The target is Dps, the bacterial DNA starvation/stationary phase protection protein: MKLRKTRHPLDKQSREKSVALLNDFLVLAIDLRLQVKQAHWNVRGPNFISLHELFDRLAGELEETIDELAERVTALGGRALGTANRIASKTDLDDLPKKATGGAELVALIADRYASVAECAGLAIERAQKVDDEVTADLFIKTAHGLDRALWFLEATLEVAPEPCGCEESCSVPSPESDGVAADMKSGA

The starting design is a 66-residue minibinder: SDEDVPPPNVFFRLLLERLSASPNPEMRALGRRARRDLRAAGGDEQASSAVFRRALLAYRRRKAAE

Backbone model:
């Protein structure tokens, strides 16, 4: 991509490499956000309201991340590339199955995608550091932190089997204990 | 490198570099398989993306098992 002239302190070669890295990551982040929103729309089952709200919050966090990374592209003199046609042609994420609506199924599918994108964020941190773009590396570290936290929430939600004491199948039925506290999870990103 | 068909994106290139540099012979073998499959994809963008997805998932799974 031909870069605009700029007073930015990074040399042109470093800016070109960072722009390519950021635009390739944007493909994954935008697709992930769309898949999380689809999960938010379609989820059904016993944990509906908590999953509906979790997916919506995760999509919002991804929107912020996408905007920050896209604006870094333009700050480096590039053009941010995030149209639907580009995402569809370049994404490396498997599409969500069209019939997936079960809460545990959707959480597992989204967690797998988060883990793949988080792996790419780790690769991006290393690459940005190698091209001496520490500010882009910092943005990817912040991104990786958010992806790791989201993955933790998704995986904790999947933990439905009781911790086995070596127990028999009778322990597999969760107690109908009130699962009580709907903690307000409004924490700022 | 003359062994590289151009990867479709930066992350595929970075993953292949990491696999080749791994001290784990299973990771290096995964990298050789992924490079072979990339050559077989012949520059087709969709086929190359499928190779990347498989390699990335295999890499993640091997890390989780270790």
């Amino acid at each position: 991509m031909k870069l605009r002239k700029t007073r930015h302190p990074l040399d042109k070669q470093s800016r070109e490499k960072s722009v390519a890295l950021l635009n390739d990551f944007l493909v994954l982040a935008i697709d992930l956000r769309l898949q999380v929103k689809q999960a938010h729309w379609n989820v059904r089952g016993p944990n509906f309201i908590s999953l509906h709200e979790l997916f919506d919050r995760l999509a919002g966090e991804l929107e912020e991340t996408i905007d920050e990374l896209a604006e870094r592209v333009t700050a480096l003199g590039g053009r941010a590339l995030g149209t639907a046609n580009r995402i569809a042609s370049k994404t490396d994420l498997d599409d969500l199955p069209k019939k997936a609506t079960g809460g545990a199924e959707l959480v597992a599918l989204i967690a797998d995608r988060y883990a793949s994108v988080a792996e790419c964020a780790g690769l991006a941190i290393e690459r940005a550091q190698k091209v001496d773009d520490e500010v882009t590396a910092d943005l990817f570290i912040k991104t990786a932190h958010g992806l790791d936290r989201a993955l933790w929430f998704l995986e904790a939600t999947l933990e439905v089997a009781p911790e086995p004491c070596g127990c028999e199948e009778s322990c597999s039925v969760p107690s109908p204990e009130s699962d009580g506290v709907a903690a307000d999870m409004k924490s700022g990103a | 490198s003359d062994e590289d068909v151009p990867p479709p994106n930066v992350f595929f290139r970075l993953l292949l570099e990491r696999l080749s540099a791994s001290p784990n012979p299973e990771m290096r073998a995964l990298g050789r398989r992924a490079r072979r499959d990339l050559r077989a994809a012949g520059g087709d963008e969709q086929a190359s993306s499928a190779v990347f997805r498989r390699a990335l998932l295999a890499y993640r799974r091997r890390k989780a098992a270790e």

The site on Dps is largely helical. It combines nonpolar side chains (Leu21, Phe25, Leu28, Cys120, Leu123, Ala124) with charged ones (Asp24, Asp112, Glu119, Glu126, Arg127), and includes a loop carrying Asp92 and Asp94. The binder faces it mainly with helices 1 and 3. All structures and binding effects described here are computed, not measured. Each variant is made from, and compared with, the best design so far, called the reference.

## Variant 1: L15M/Y59N

The binder's Leu15, in helix 1, grazes the target's Leu123, while Tyr59, in helix 3, rests against the target's Glu119. With L15M/Y59N, the binder is predicted to bind much less strongly. The variant cannot be placed reliably on the target. Loss of the broad tyrosine ring is a plausible cause, but the two mutations cannot be separated here.

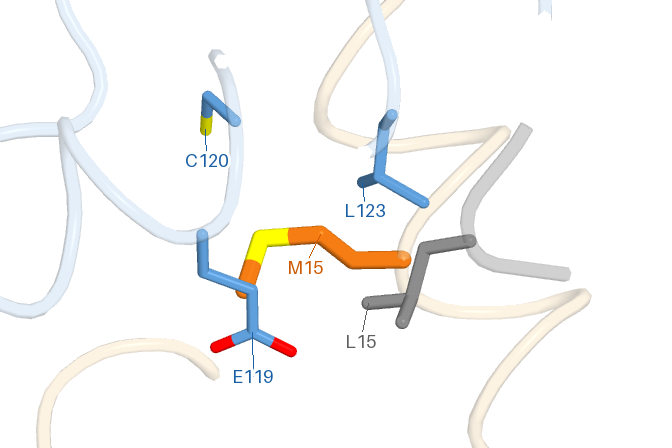
L15M beside the target's Glu119, Cys120 and Leu123, with the old side chain in gray, the new one in orange and target residues in blue. Only one of the repeated predictions is pictured each time, with dashes for its possible hydrogen bonds; a bond that most other predictions lack is treated as absent in the text.

## Variant 2: L57A

Leu57, in binder helix 3, makes only marginal contact with the target's Ser116. The L57A variant is a worse binder than the reference in the prediction. Ala57 has no lasting target contact and the binder shifts, with its Phe11 leaving the target's Leu21 and Asp24 for Glu119 and Leu123. The leucine may support the arrangement of the helices more than the interface itself.

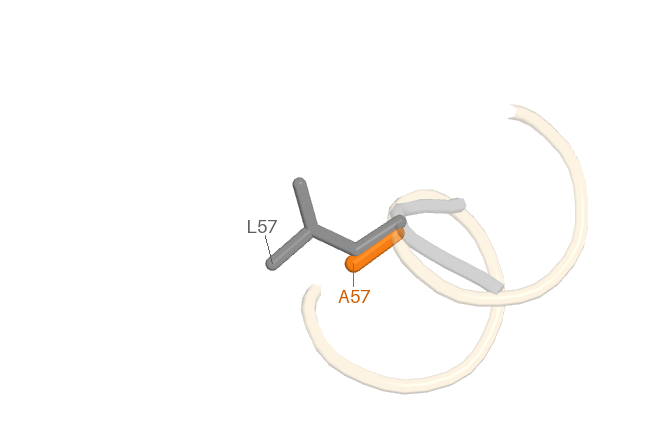
L57A, with the old binder laid onto the new pose and no target residue near enough to draw.

## Variant 3: F11A

Phe11, in binder helix 1, sits among the target's Leu21, Asp24, Phe25, Leu28, Cys120 and Ala124. With F11A, predicted binding deteriorates sharply. No dependable binding arrangement emerges. A methyl group presumably leaves most of this largely nonpolar pocket empty, removing an anchor.

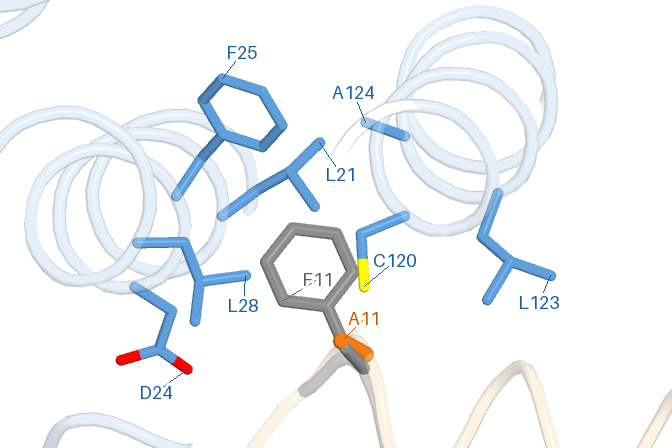
F11A laid onto the earlier design's pose, amid the target's Leu21, Asp24, Phe25, Leu28, Cys120, Leu123 and Ala124.

## Variant 4: V10I

Val10, at the start of binder helix 1, touches the target's Ala20 and Asp24 and hydrogen-bonds to Asp24 through its backbone. V10I behaves as an improved binder in the computation and becomes the reference. Ile10 lies against Leu21 and Asp24, without the backbone bond. The longer side chain may fit better at the pocket's rim.

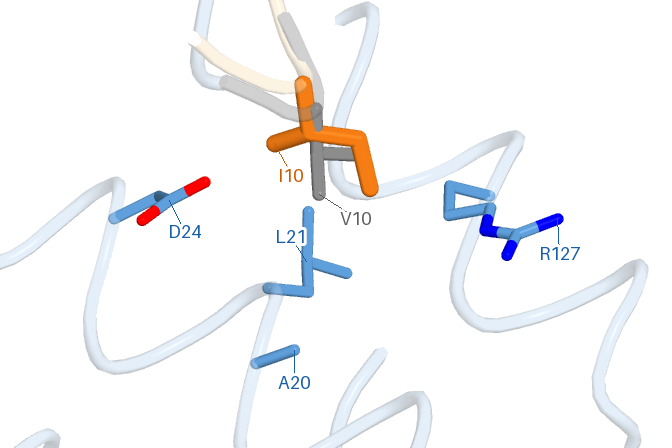
V10I with the target's Ala20, Leu21, Asp24 and Arg127.

## Variant 5: L56A/R60Q

In binder helix 3, Leu56 covers the target's Ser116 and Glu119. Arg60 forms a salt bridge with the target's Asp112, touches Ala115 and hydrogen-bonds to Ser116. Incorporating L56A/R60Q is expected to reduce affinity greatly. The modelled complex becomes too uncertain to read. The pair removes both nonpolar bulk and a positive charge facing an acidic surface, and either loss could be responsible.

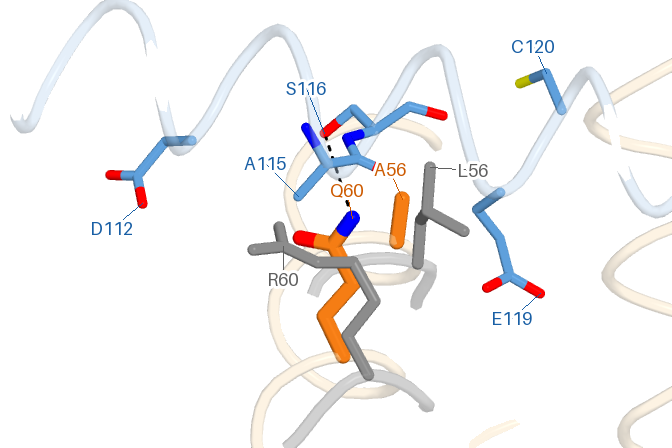
L56A/R60Q opposite the target's Asp112, Ala115, Ser116, Glu119 and Cys120.

## Variant 6: L38V

Leu38 lies in binder helix 2 and has no persistent contact with Dps. Carrying L38V, the binder is predicted to bind far less strongly. Val38 does not reach the target either, yet the binder moves: its Ile10 slides toward the target's Phe25 and Leu28, and its Phe11 loses Leu21 and Asp24. Valine is shorter and less suited to helices, so it may disturb the fold that presents these residues.

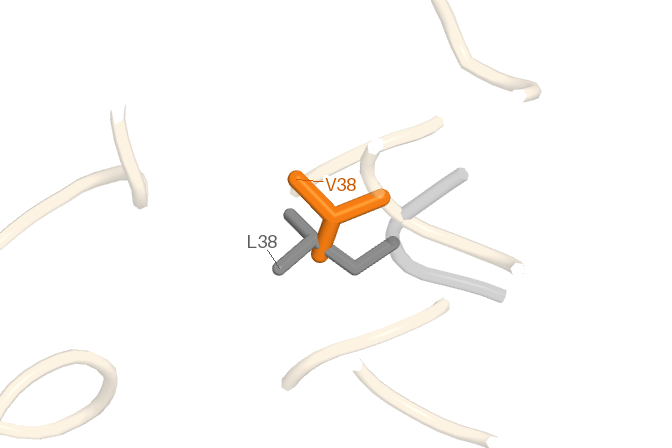
L38V, with no target residue close enough to be drawn.

## Variant 7: L14D/E45G

The binder's Leu14, in helix 1, lies against the target's Leu123 and Arg127, and Glu45, in helix 3, brushes the target's Ser89. L14D/E45G is computed to be a much worse binder than the reference. Asp14 forms a salt bridge with Arg127 but gives up Leu123, and Gly45 makes no lasting contact. An exposed ion pair may be a poor trade for nonpolar packing, although glycine could also weaken helix 3.

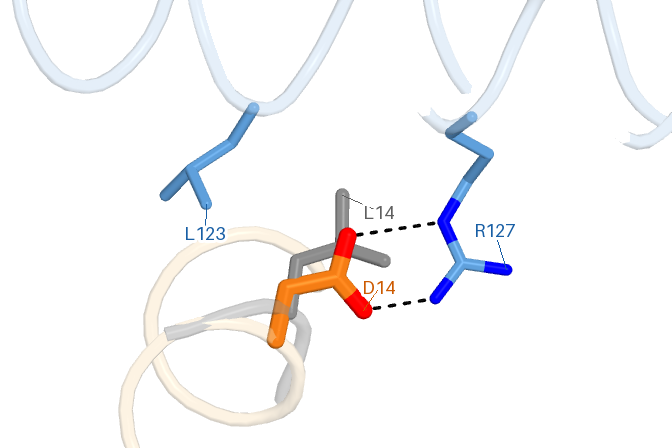
L14D with the target's Leu123 and Arg127.

## Variant 8: V51I

Val51, in binder helix 3, does not engage the target. With V51I, predicted binding holds steady, and the reference is unchanged. Ile51 also stays clear of Dps, and the binder apparently has room for the extra carbon.

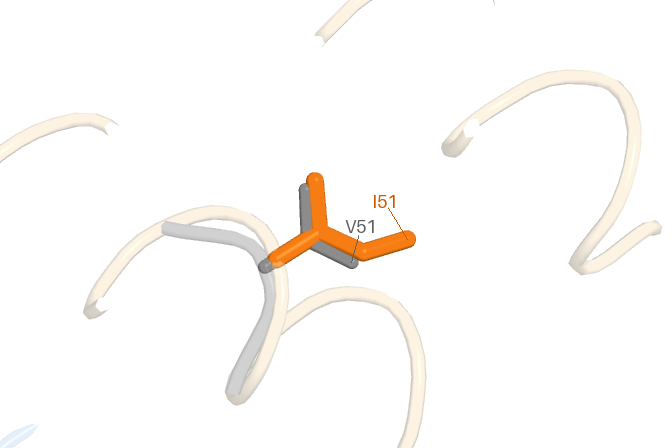
V51I, with no target residue within drawing range.

## Variant 9: N9S/S20E

Asn9, in the binder loop leading into helix 1, hydrogen-bonds to the target's Asp92. Ser20, in helix 1, has no regular target contact. N9S/S20E behaves as an improved binder in the prediction, and both mutations are carried forward.

Ser9 keeps the bond to Asp92, and Glu20 stays off the interface. The binder's Phe52 gains the target's Cys120, its Arg13 moves away from the like-charged Arg127, and its Arg53 loses a salt bridge to Asp94. The shorter serine may allow closer seating, or glutamate may favor the helix; this variant cannot tell which.

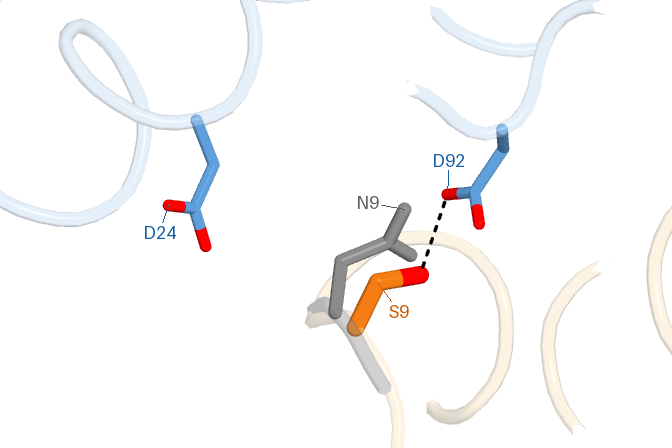
N9S with the target's Asp24 and Asp92.

## Variant 10: E26A

Glu26, in binder helix 2, makes no sustained contact with Dps. Incorporating E26A is expected to leave affinity about the same, and it is not carried forward. Ala26 is likewise off the interface, so the charge here appears dispensable.

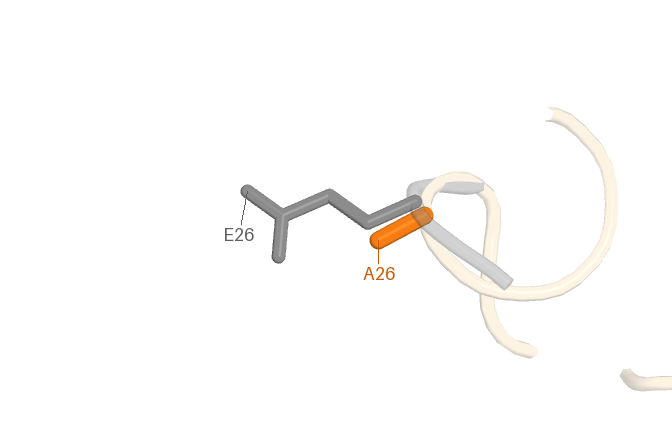
E26A, with no target residue near enough to show.

## Variant 11: R60N

The binder's Arg60 still pairs with the target's Asp112, touches Ala115 and hydrogen-bonds to Ser116. With R60N, the binder is predicted to bind much less strongly. Asn60 only skims Ala115 and Glu119. A short, neutral amide probably lacks the reach and charge this acidic patch favors, and asparagine is also a poor helix former.

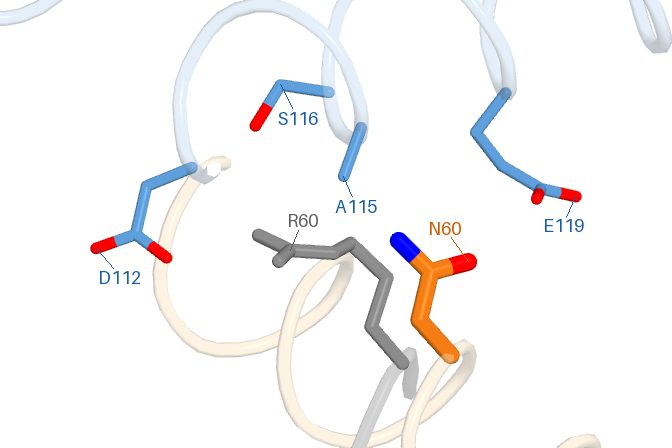
R60N facing the target's Asp112, Ala115, Ser116 and Glu119.

## Variant 12: F11L

The binder's Phe11 spans the target pocket, from Leu21 and Asp24 to Cys120 and Ala124. The F11L variant is a worse binder than the reference by computation. Leu11 retains Phe25, Leu28 and Cys120 but loses Leu21, Asp24 and Ala124, and the binder's Ser9 lets go of Asp92. Leucine seems to fill the pocket in part, which fits a smaller penalty than that of alanine.

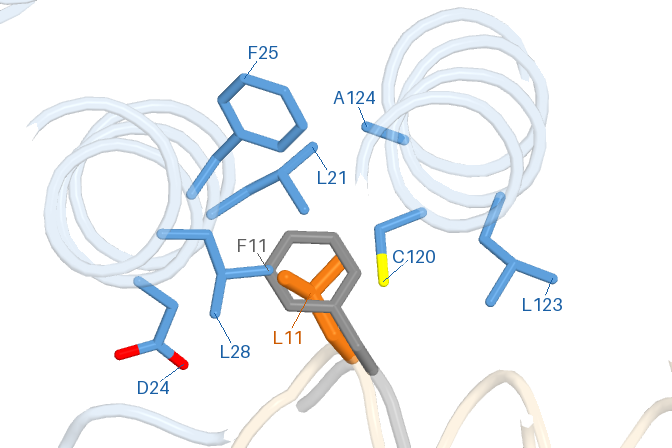
F11L among the target's Leu21, Asp24, Phe25, Leu28, Cys120, Leu123 and Ala124.

## Variant 13: F11Y

This mutation adds a hydroxyl to the same binder ring, which lies against the target's Leu21, Phe25 and Leu28. With F11Y, predicted binding deteriorates severely. The binder repositions, and Tyr11 leaves those residues to lie along Asp92, Ser116, Glu119, Cys120 and Leu123, hydrogen-bonding to Glu119 and the Ser116 backbone. The pocket probably cannot accommodate the hydroxyl, which finds polar partners at the expense of the original fit.

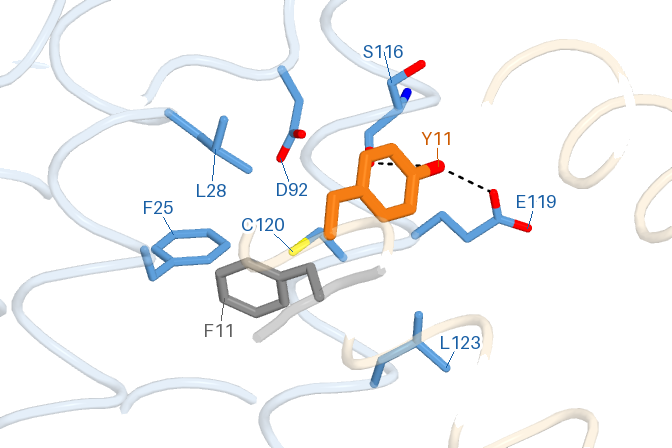
F11Y with the target's Phe25, Leu28, Asp92, Ser116, Glu119, Cys120 and Leu123.

## Variant 14: I10P

The binder's Ile10 touches the target's Leu21 and Asp24. I10P behaves as an improved binder in the model and becomes the reference.

Pro10 touches only Asp24, but the binder's Phe11 gains Leu123 and its Arg18 hydrogen-bonds to the backbone of the target's Gly122. The binder's Arg60 loses its bonds to Asp112 and Ser116, so those particular bonds are not essential. Proline is well tolerated at the start of a helix and may hold the neighboring Phe11 in place. Position 10 thus seems to matter for local shape more than for any single contact.

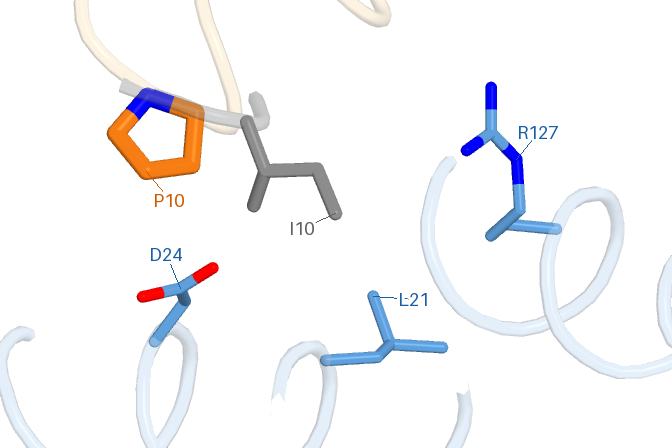
I10P with the target's Leu21, Asp24 and Arg127.

## Variant 15: P10I/A40R

The binder's Pro10 rests on the target's Asp24, and Ala40, in helix 2, is off the interface. Incorporating P10I/A40R is expected to reduce affinity. Ile10 regains Leu21 and Arg40 makes no lasting contact, while the Phe11–Leu123 and Arg18–Gly122 contacts between binder and target disappear. This mirrors variant 14 and points to the loss of proline, though Arg40 may contribute.

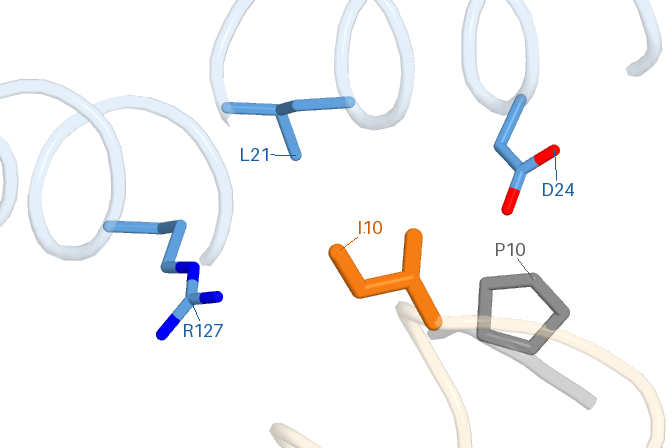
P10I with the target's Leu21, Asp24 and Arg127.

## Variant 16: S9N

The binder's Ser9 hydrogen-bonds to the target's Asp92. With S9N, the binder is predicted to bind far less strongly. Asn9 makes the same bond, but the binder's Phe11 loses Leu123, Arg18 loses Gly122, and Ser49 no longer fits snugly against Asp92. Side-chain size therefore appears to affect how the binder seats. This supports a role for serine in variant 9, although proline now occupies the next position.

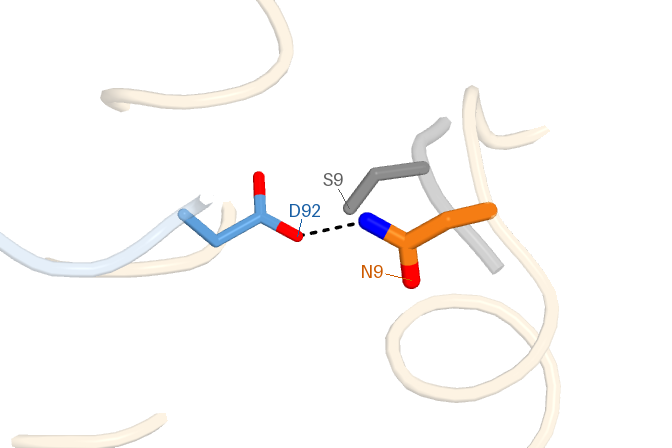
S9N beside the target's Asp92.

## Variant 17: R13F

Arg13, in binder helix 1, sits close to the target's Arg127, another positive charge. The R13F variant is predicted to be a much worse binder than the reference. Phe13 finds no steady partner, and the binder's Phe11 loses Leu123 and Ala124. Removing the apparent repulsion brings no net benefit. The anchor may be unsettled, but the contacts do not show why.

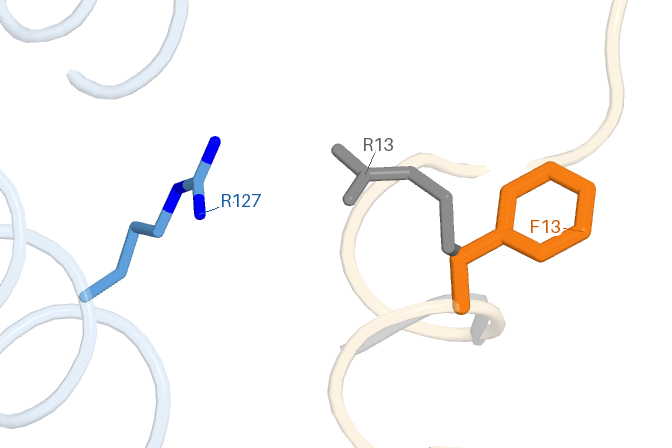
R13F near the target's Arg127.

## Variant 18: Y59D

The binder's Tyr59 lies against the target's Glu119. With Y59D, predicted binding deteriorates greatly. No trustworthy complex is obtained. Aspartate removes the ring and would put a negative charge beside Glu119. Since the variant with neutral Asn59 also fared badly, the lost ring may matter in addition to any repulsion.

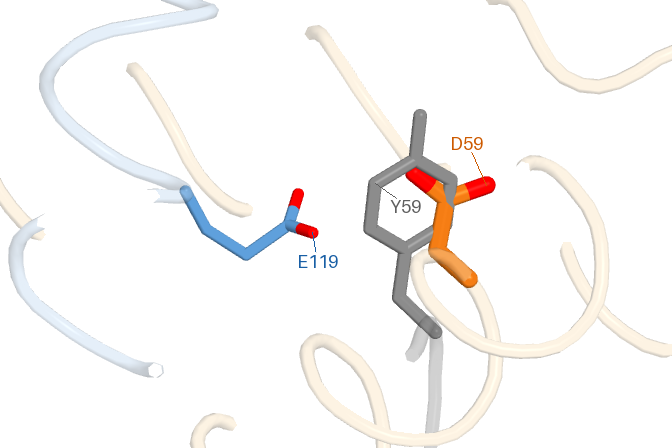
Y59D laid onto the earlier design's pose, next to the target's Glu119.

## The resulting design

The best design is variant 14, which differs from the start by N9S/V10P/S20E: SDEDVPPPSPFFRLLLERLEASPNPEMRALGRRARRDLRAAGGDEQASSAVFRRALLAYRRRKAAE

It is predicted to bind far better than the starting design, and its interface is modelled with confidence.

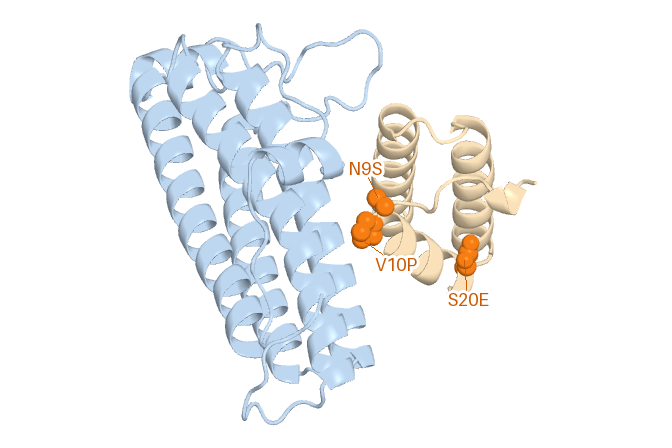
The whole final complex, with the target in pale blue, the binder in pale orange and side chains that differ from the start as orange spheres.

## What this target asks of a binder

The predictions favor phenylalanine at binder position 11, filling the target pocket around Leu21, Phe25, Leu28 and Cys120. Smaller side chains and an added hydroxyl both fare worse. Just before it, they favor serine at 9, bonding to the target's Asp92, and proline at 10 to open the helix. Further along helix 1, the favored design keeps Arg13, places Leu14 against the target's Leu123, and pairs Glu17 and Arg18 with the target's Arg127 and Glu126.

On helix 3, the predictions favor large side chains along the target's Ala115 to Glu119, notably Tyr59 and Arg60, with Leu56 supported only by a double mutation. The binder's Ser49, Phe52 and Arg53 engage the Asp92 loop and its Lys63 pairs with Glu119, though none was varied.

The predictions disfavor short polar residues at binder positions 59 and 60, and trimming Leu38 or Leu57, which seem to support the fold. They also caution against judging a mutation by one charge pair, since neither adding a salt bridge nor removing a like-charge neighbor was enough to improve computed binding.